A site that mixes nonpolar strand residues with polar loops and exposed backbone poses a double chemical problem: a binder has to cover the hydrophobic surface while giving partners to the polar groups it removes from water. The target here, a bacterial PIN domain-containing protein, presented such a site to a nanobody.

Target sequence: MNLLLDTHALIWAANEPEKLPSAVRSAIEDPDNHIWISAVSAIEVAIKFRIGKLEGADELAKRFETVIAGFGFDQLPISVAHASLAGLLPFDHRDPFDRILIAQSQIEQYALVSNEKLFDQLGVIRFW

Starting nanobody: EVQLVESGGGLVQAGESLRLSCAASGSVFSLGLAGWYRQPPGKQREGVAAIDPDGSTLYAESVKGRFAISKANAKNTVYLQMNSLRPEDTAVYYCKVLVNVQGYWGQGTQVTVSS

Structure prediction before any mutation:
């Protein structure tokens, strides 16, 4: 199964894995699953680190590509198609980072790993 | 327009099996990522199983080994085989399917497992 982590799930997986539900942690650790990390999470983590809101995940912010590779996670770049769909999504969700993740989940057909129940109202299959 | 219709729910005794179906109808040219959810009485809706276009599957820990999600692309249908049912599996079951890259919910079907 291809799983796309939202940024919060990534931060917990890398830094505080005990905060993940056991089913989510098991799915992330299952070698039959492919774990994808969006480029949008890289910018969100970097911003949170720069403004002092990234507690305890300094290595993830400073060495993002190295850290996610060490977990066996795959990089998902943002395409023009992802960005264009994110801008056009017909809902009032204002967070552009979330809109990109939703668009990537739809286009790539990846299940979105997120505790955000609001995403159930949107066009994604959410796992939590 | 696309519609999802769930069927196969009902009342069964513990240890028995049920097979749920979720059929997509209308202007269907692709059947994408799909999942089953359930809402137990007085509880929040929770994910049960998912299947991707390549047929890879994912299960909630509480159902792993007992439930099997599958699909028949020729019939635009997603299935949930529920074996070794327990009273705690009692819930309204919903499918959610990405049809033509848009997400759709089924109407829900009741599954009741008596002890």
């Amino acid at each position: 199964m291809n799983l796309l982590l939202d940024t919060h799930a990534l931060i917990w997986a890398a830094n505080e894995p005990e905060k993940l539900p056991s089913a989510v942690r098991s799915a992330i650790e299952d070698p039959d699953n492919h774990i994808w990390i969006s480029a949008v999470s890289a910018i969100e983590v970097a911003i949170k680190f720069r403004i002092g809101k990234l507690e305890g995940a300094d290595e993830l912010a400073k060495r993002f590509e190295t850290v996610i590779a060490g977990f066996g996670f795959d990089q998902l770049p943002i395409s023009v198609a992802h960005a264009s769909l994110a801008g056009l999504l017909p809902f009032d969700h204002r967070d552009p980072f979330d809109r990109i993740l939703i668009a990537q989940s739809q286009i790539e057909q990846y299940a979105l790993v997120s505790n955000e129940k609001l995403f159930d109202q949107l066009g994604v299959i959410r796992f939590w | 327009e696309v519609q999802l219709v769930e069927s196969g729910g009902g009342l069964v005794q513990a240890g028995e099996s049920l097979r749920l179906s979720c059929a997509a109808s209308g202007s269907v040219f692709s059947l994408g990522l799909a999942g089953w959810y359930r809402q137990p009485p007085g509880k929040q809706r929770e994910g049960v199983a998912a299947i991707d276009p390549d047929g890879s599957t994912l299960y909630a820990e509480s159902v792993k080994g007992r439930f099997a999600i599958s699909k028949a692309n020729a019939k635009n249908t997603v299935y949930l085989q529920m074996n070794s049912l327990r009273p705690e599996d009692t819930a309204v079951y919903y499918c959610k399917v990405l049809v033509n890259v848009q997400g759709y919910w089924g109407q829900g079907t009741q599954v009741t497992v008596s002890s």

All structures and binding effects described here were computed, and would require experiments to confirm them. Residues are numbered sequentially along each chain, not by an antibody scheme. Each trial made substitutions in the running best, initially the starting nanobody, within its complementarity-determining regions (CDRs).

## Trial 1: Ser56Phe + Leu58Met

Ser56Phe + Leu58Met, both in CDR2, gave a far poorer predicted binder. Leu58 had rested against the target's Met1 and Phe127, while Ser56 only grazed Met1. The variant could not be placed reliably on the target, so its contacts offered no explanation, and neither substitution could be blamed alone.

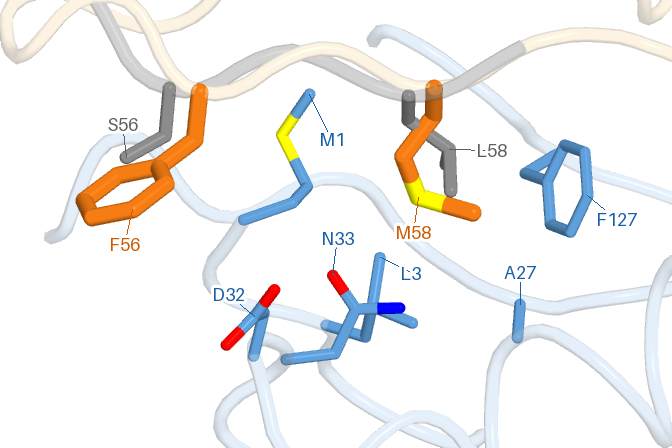
Ser56Phe + Leu58Met near target Met1, Leu3 and Phe127, with old side chains in gray, new ones in orange and target residues in blue. Only one of the repeated predictions is pictured each time, with dashes for its possible hydrogen bonds; a bond that most other predictions lack is treated as absent in the text.

## Trial 2: Asp52Asn

With Asp52Asn in CDR2, the nanobody was a poorer predicted binder. Both side chains lay against target Met1. Elsewhere, the binder's Pro53 left target Gln109 and its Val101 reached target Gln106. The substitution removed a charge with little change in shape, but the contacts did not show why that was unfavorable.

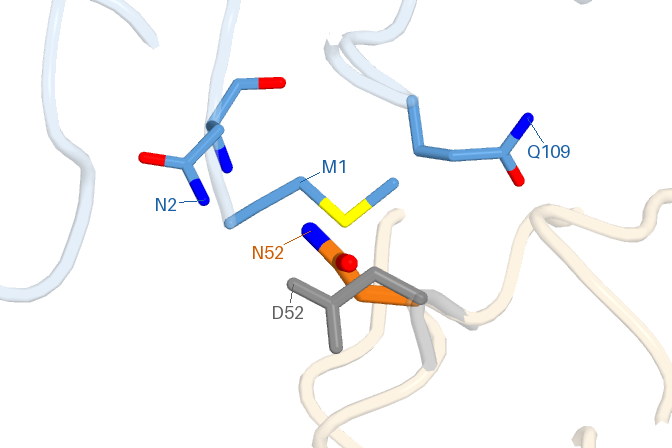
Asp52Asn with target Met1, Asn2 and Gln109.

## Trial 3: Leu33Glu

The CDR1 substitution Leu33Glu produced a much poorer predicted binder. Leu33 had contacted target Gln109, Tyr110, Ala111 and Ile125, and its backbone had hydrogen-bonded to Gln109. No dependable arrangement emerged for the variant, plausibly because a carboxylate is costly to bury against a largely nonpolar patch.

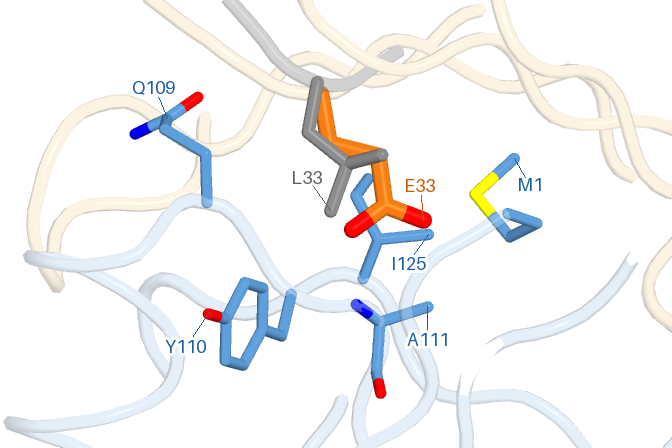
Leu33Glu, laid onto the earlier design's pose, with target Gln109, Tyr110, Ala111 and Ile125.

## Trial 4: Ala50Val

Ala50Val in CDR2 made a better predicted binder, which became the running best. Alanine had scarcely reached target Met1 and Ile125, whereas valine packed against both, its two extra methyl groups probably filling a hydrophobic gap. The binder's Leu58 also gained contact with target Leu3, although its Pro53 lost target Gln109.

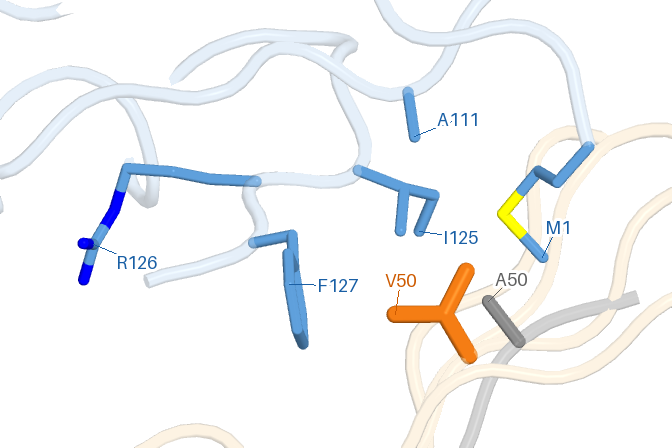
Ala50Val with target Met1, Ala111, Ile125 and Phe127.

## Trial 5: Gly103Asp

Adding Gly103Asp in CDR3 yielded a better predicted binder and was carried forward. Aspartate settled against target Gly123, which glycine had only brushed. The binder's Leu98 and Val101 gained contact with target Gln106, and Val101 also with target Leu85. Hydrogen bonds were lost from its Gln44 to target Lys117 and from its Lys96 to the backbone of target Leu122. With no salt bridge apparent for the aspartate, the benefit may have reflected a repositioning of CDR3.

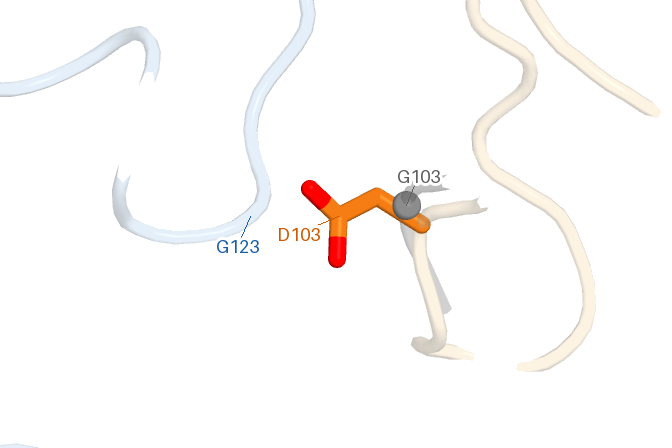
Gly103Asp beside target Gly123.

## Trial 6: Val50Ala

The reversion Val50Ala was a far poorer predicted binder, so valine stayed. Close packing against target Met1 and Ile125 dwindled to marginal contact. This mirrored the fourth trial, now with Asp103 present, and supported the inference that position 50 needed enough nonpolar bulk to reach both residues.

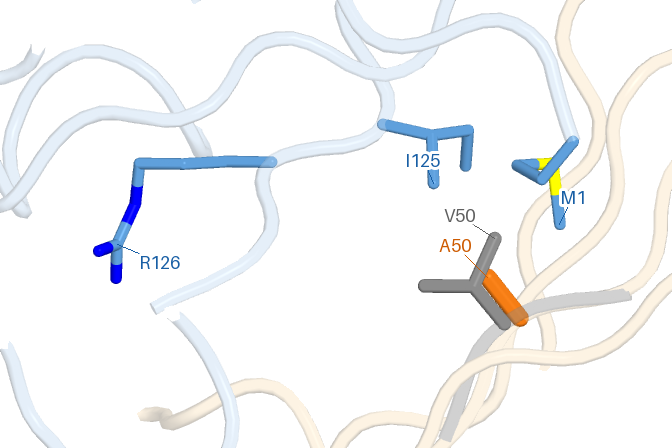
Val50Ala with target Met1, Ile125 and Arg126.

## Trial 7: Leu98Trp

A poorer predicted binder resulted from Leu98Trp in CDR3. Leucine had touched target Gln106 and formed a backbone hydrogen bond to target Gln109; tryptophan touched both but lacked that bond. The binder's Val101 also lost target Leu85, Gln106 and Ile107, suggesting that the large indole displaced the neighboring part of the loop.

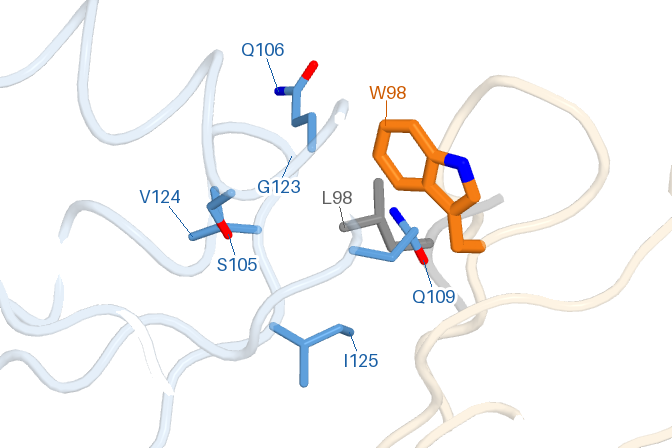
Leu98Trp with target Gln106, Gln109, Val124 and Ile125.

## Trial 8: Leu58Gln

Leu58Gln turned the running best into a much poorer predicted binder. Leucine had covered target Met1, Leu3 and Phe127, whereas glutamine no longer reached Leu3. Its polar amide probably suited this hydrophobic cluster badly. New hydrogen bonds, from the binder's Gln44 to target Lys117 and from its Asn100 backbone to target Gln109, did not compensate.

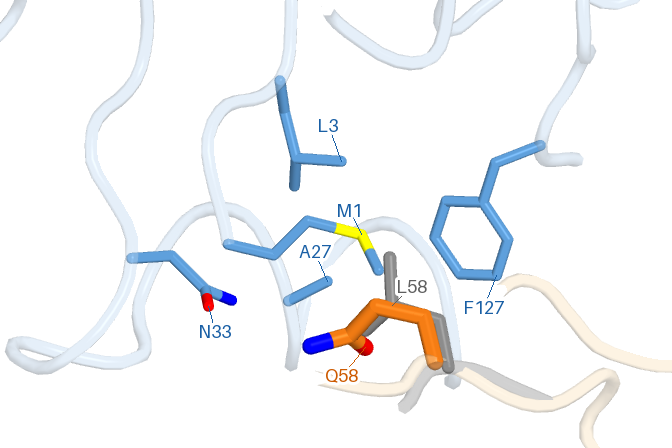
Leu58Gln with target Met1, Leu3 and Phe127.

## Trial 9: Leu98Val + Val99Leu

The CDR3 pair Leu98Val + Val99Leu gave a comparable predicted binder and was not retained. Position 98 exchanged its interactions with target Gln106 and Gln109 for packing against target Val124 and Ile125, perhaps an even trade. Position 99 stayed at the fringe of Gln109 with either side chain.

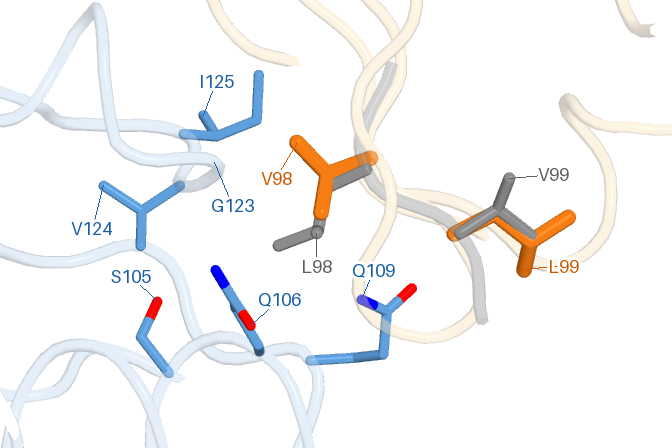
Leu98Val + Val99Leu with target Gln106, Gln109, Val124 and Ile125.

## Trial 10: Ser56Asn

After Ser56Asn, the nanobody was about as good a predicted binder as before, and the running best kept serine. By this stage Ser56 lay against target Met1, and asparagine did likewise. Either small polar residue apparently sufficed for this contact.

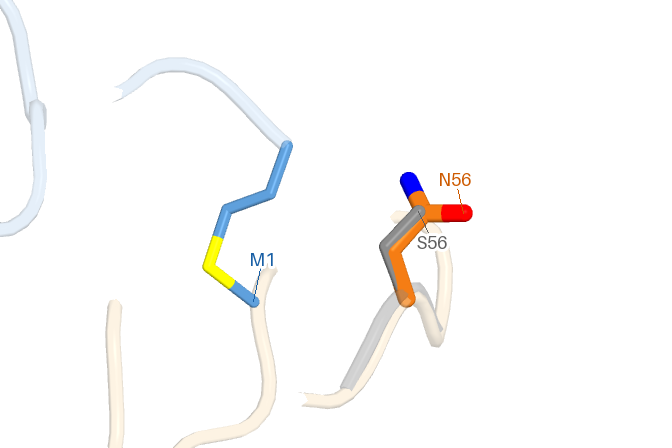
Ser56Asn beside target Met1.

## Trial 11: Leu31Phe + Leu33Phe

Combining Leu31Phe + Leu33Phe in CDR1 led to a poorer predicted binder. Leu31 had skimmed target Gln109, while Phe31 found no lasting contact. Phe33 kept target Ala111 and Ile125 and added packing against Gln109 and Tyr110, but lost the backbone hydrogen bond to Gln109.

Among other shifts, the binder's framework Tyr37 lost both its contact with target Asp120 and its hydrogen bond to the backbone of target Arg126. The rings may have unsettled the fit, though their separate effects were unresolved.

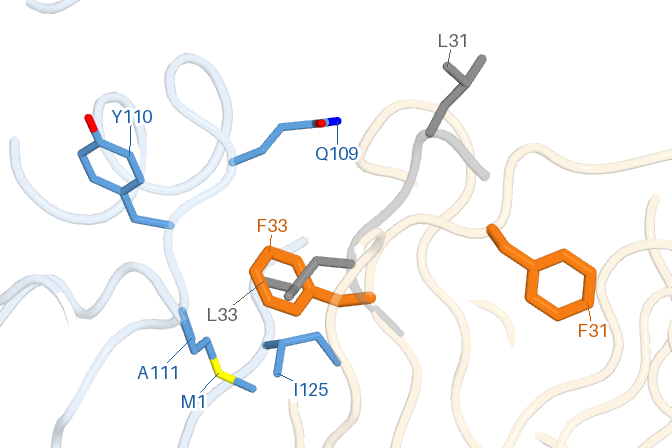
Leu31Phe + Leu33Phe with target Gln109, Tyr110, Ala111 and Ile125.

## Trial 12: Gly35Leu

The variant carrying Gly35Leu in CDR1 was a poorer predicted binder. Leucine pressed against target Ile125, which glycine had hardly reached. Although some contacts formed elsewhere, the binder's Tyr37 and Glu61 lost their hydrogen bonds to the target backbone at Arg126 and Ala23, respectively. The added bulk possibly acted as a wedge between the surfaces.

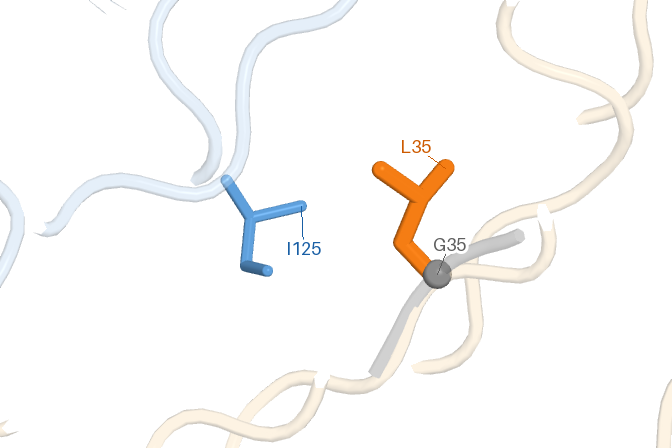
Gly35Leu beside target Ile125.

## Trial 13: Leu31Thr + Asp103Gly

Leu31Thr + Asp103Gly produced a better predicted binder, which became the running best. Thr31 formed a backbone hydrogen bond to target Gln109, where leucine had made only glancing contact, and the restored glycine largely withdrew from target Gly123. The binder's Lys96 regained its bond to the backbone of target Leu122, its Leu98 packed against Gln109, and its Val101 left target Leu85.

A smaller, polar residue may have helped CDR1 approach Gln109. Neither substitution was tested alone in this background, however, so the credit belonged to the pair.

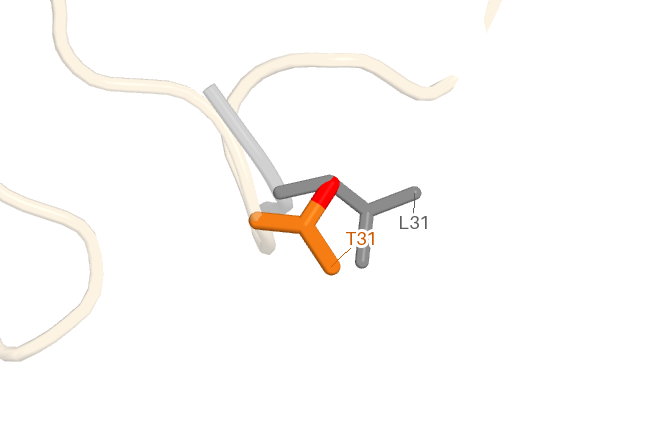
Leu31Thr, with no target residue close enough to be drawn.

## Trial 14: Leu58Phe

With Leu58Phe, the design became a far poorer predicted binder. Phenylalanine kept target Met1 and Phe127 and reached the target's helical Ala23 and Ala27, but lost Leu3. Hydrophobicity alone thus seemed insufficient: branched leucine probably fitted this cluster in a way that a flat ring could not.

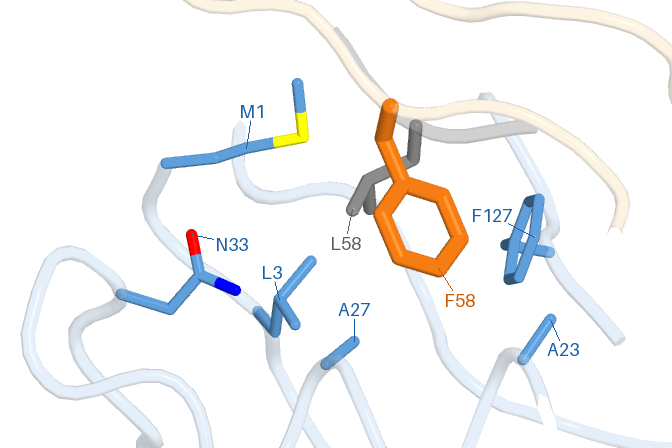
Leu58Phe with target Met1, Leu3, Ala23, Ala27 and Phe127.

## Trial 15: Tyr59Trp

Tyr59Trp in CDR2 gave a poorer predicted binder. Both aromatic residues made only faint contact with target Ala23 and Phe127, so the contacts left the decline unexplained.

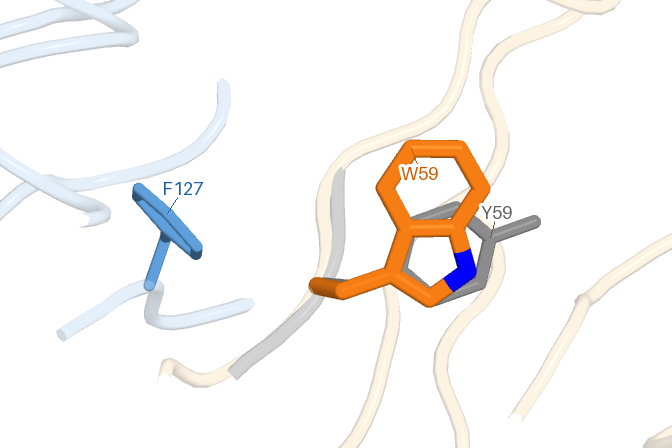
Tyr59Trp beside target Phe127.

## The resulting design and the target's preferences

The overall best design came from trial 13. It differed from the starting nanobody by Leu31Thr + Ala50Val and was a far better predicted binder, with a confidently modelled interface.

Final sequence: EVQLVESGGGLVQAGESLRLSCAASGSVFSTGLAGWYRQPPGKQREGVAVIDPDGSTLYAESVKGRFAISKANAKNTVYLQMNSLRPEDTAVYYCKVLVNVQGYWGQGTQVTVSS

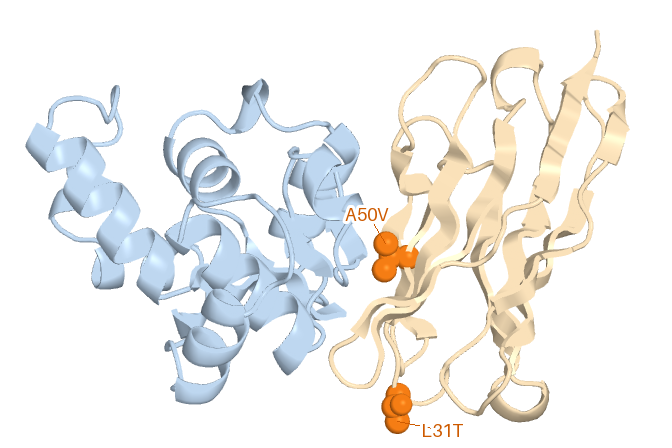
The final complex, with the target in pale blue, the binder in pale orange and the side chains of Leu31Thr + Ala50Val as orange spheres.

The predictions favored medium-sized, branched aliphatic side chains over the target's strands: the binder's Leu33 against Ala111 and Ile125, its Val50 against Met1 and Ile125, and its Leu58 against Met1, Leu3 and Phe127. They also preferred aspartate to asparagine at binder position 52, and accepted serine or asparagine at 56.

Around this core, the favored design hydrogen-bonded to target Gln109 through the backbones of its Thr31 and Leu98. Its Tyr37, Glu61 and Lys96, none of which was varied, bonded to the target's backbone.

The predictions disfavored a negative charge at binder position 33, a polar amide or aromatic ring at 58, and shrinking 50 to alanine. They likewise argued against leucine at 35, tryptophan at 59 or 98, and paired phenylalanines at 31 and 33. Added bulk was favored where it appeared to fill a gap while leaving the surrounding hydrogen bonds in place.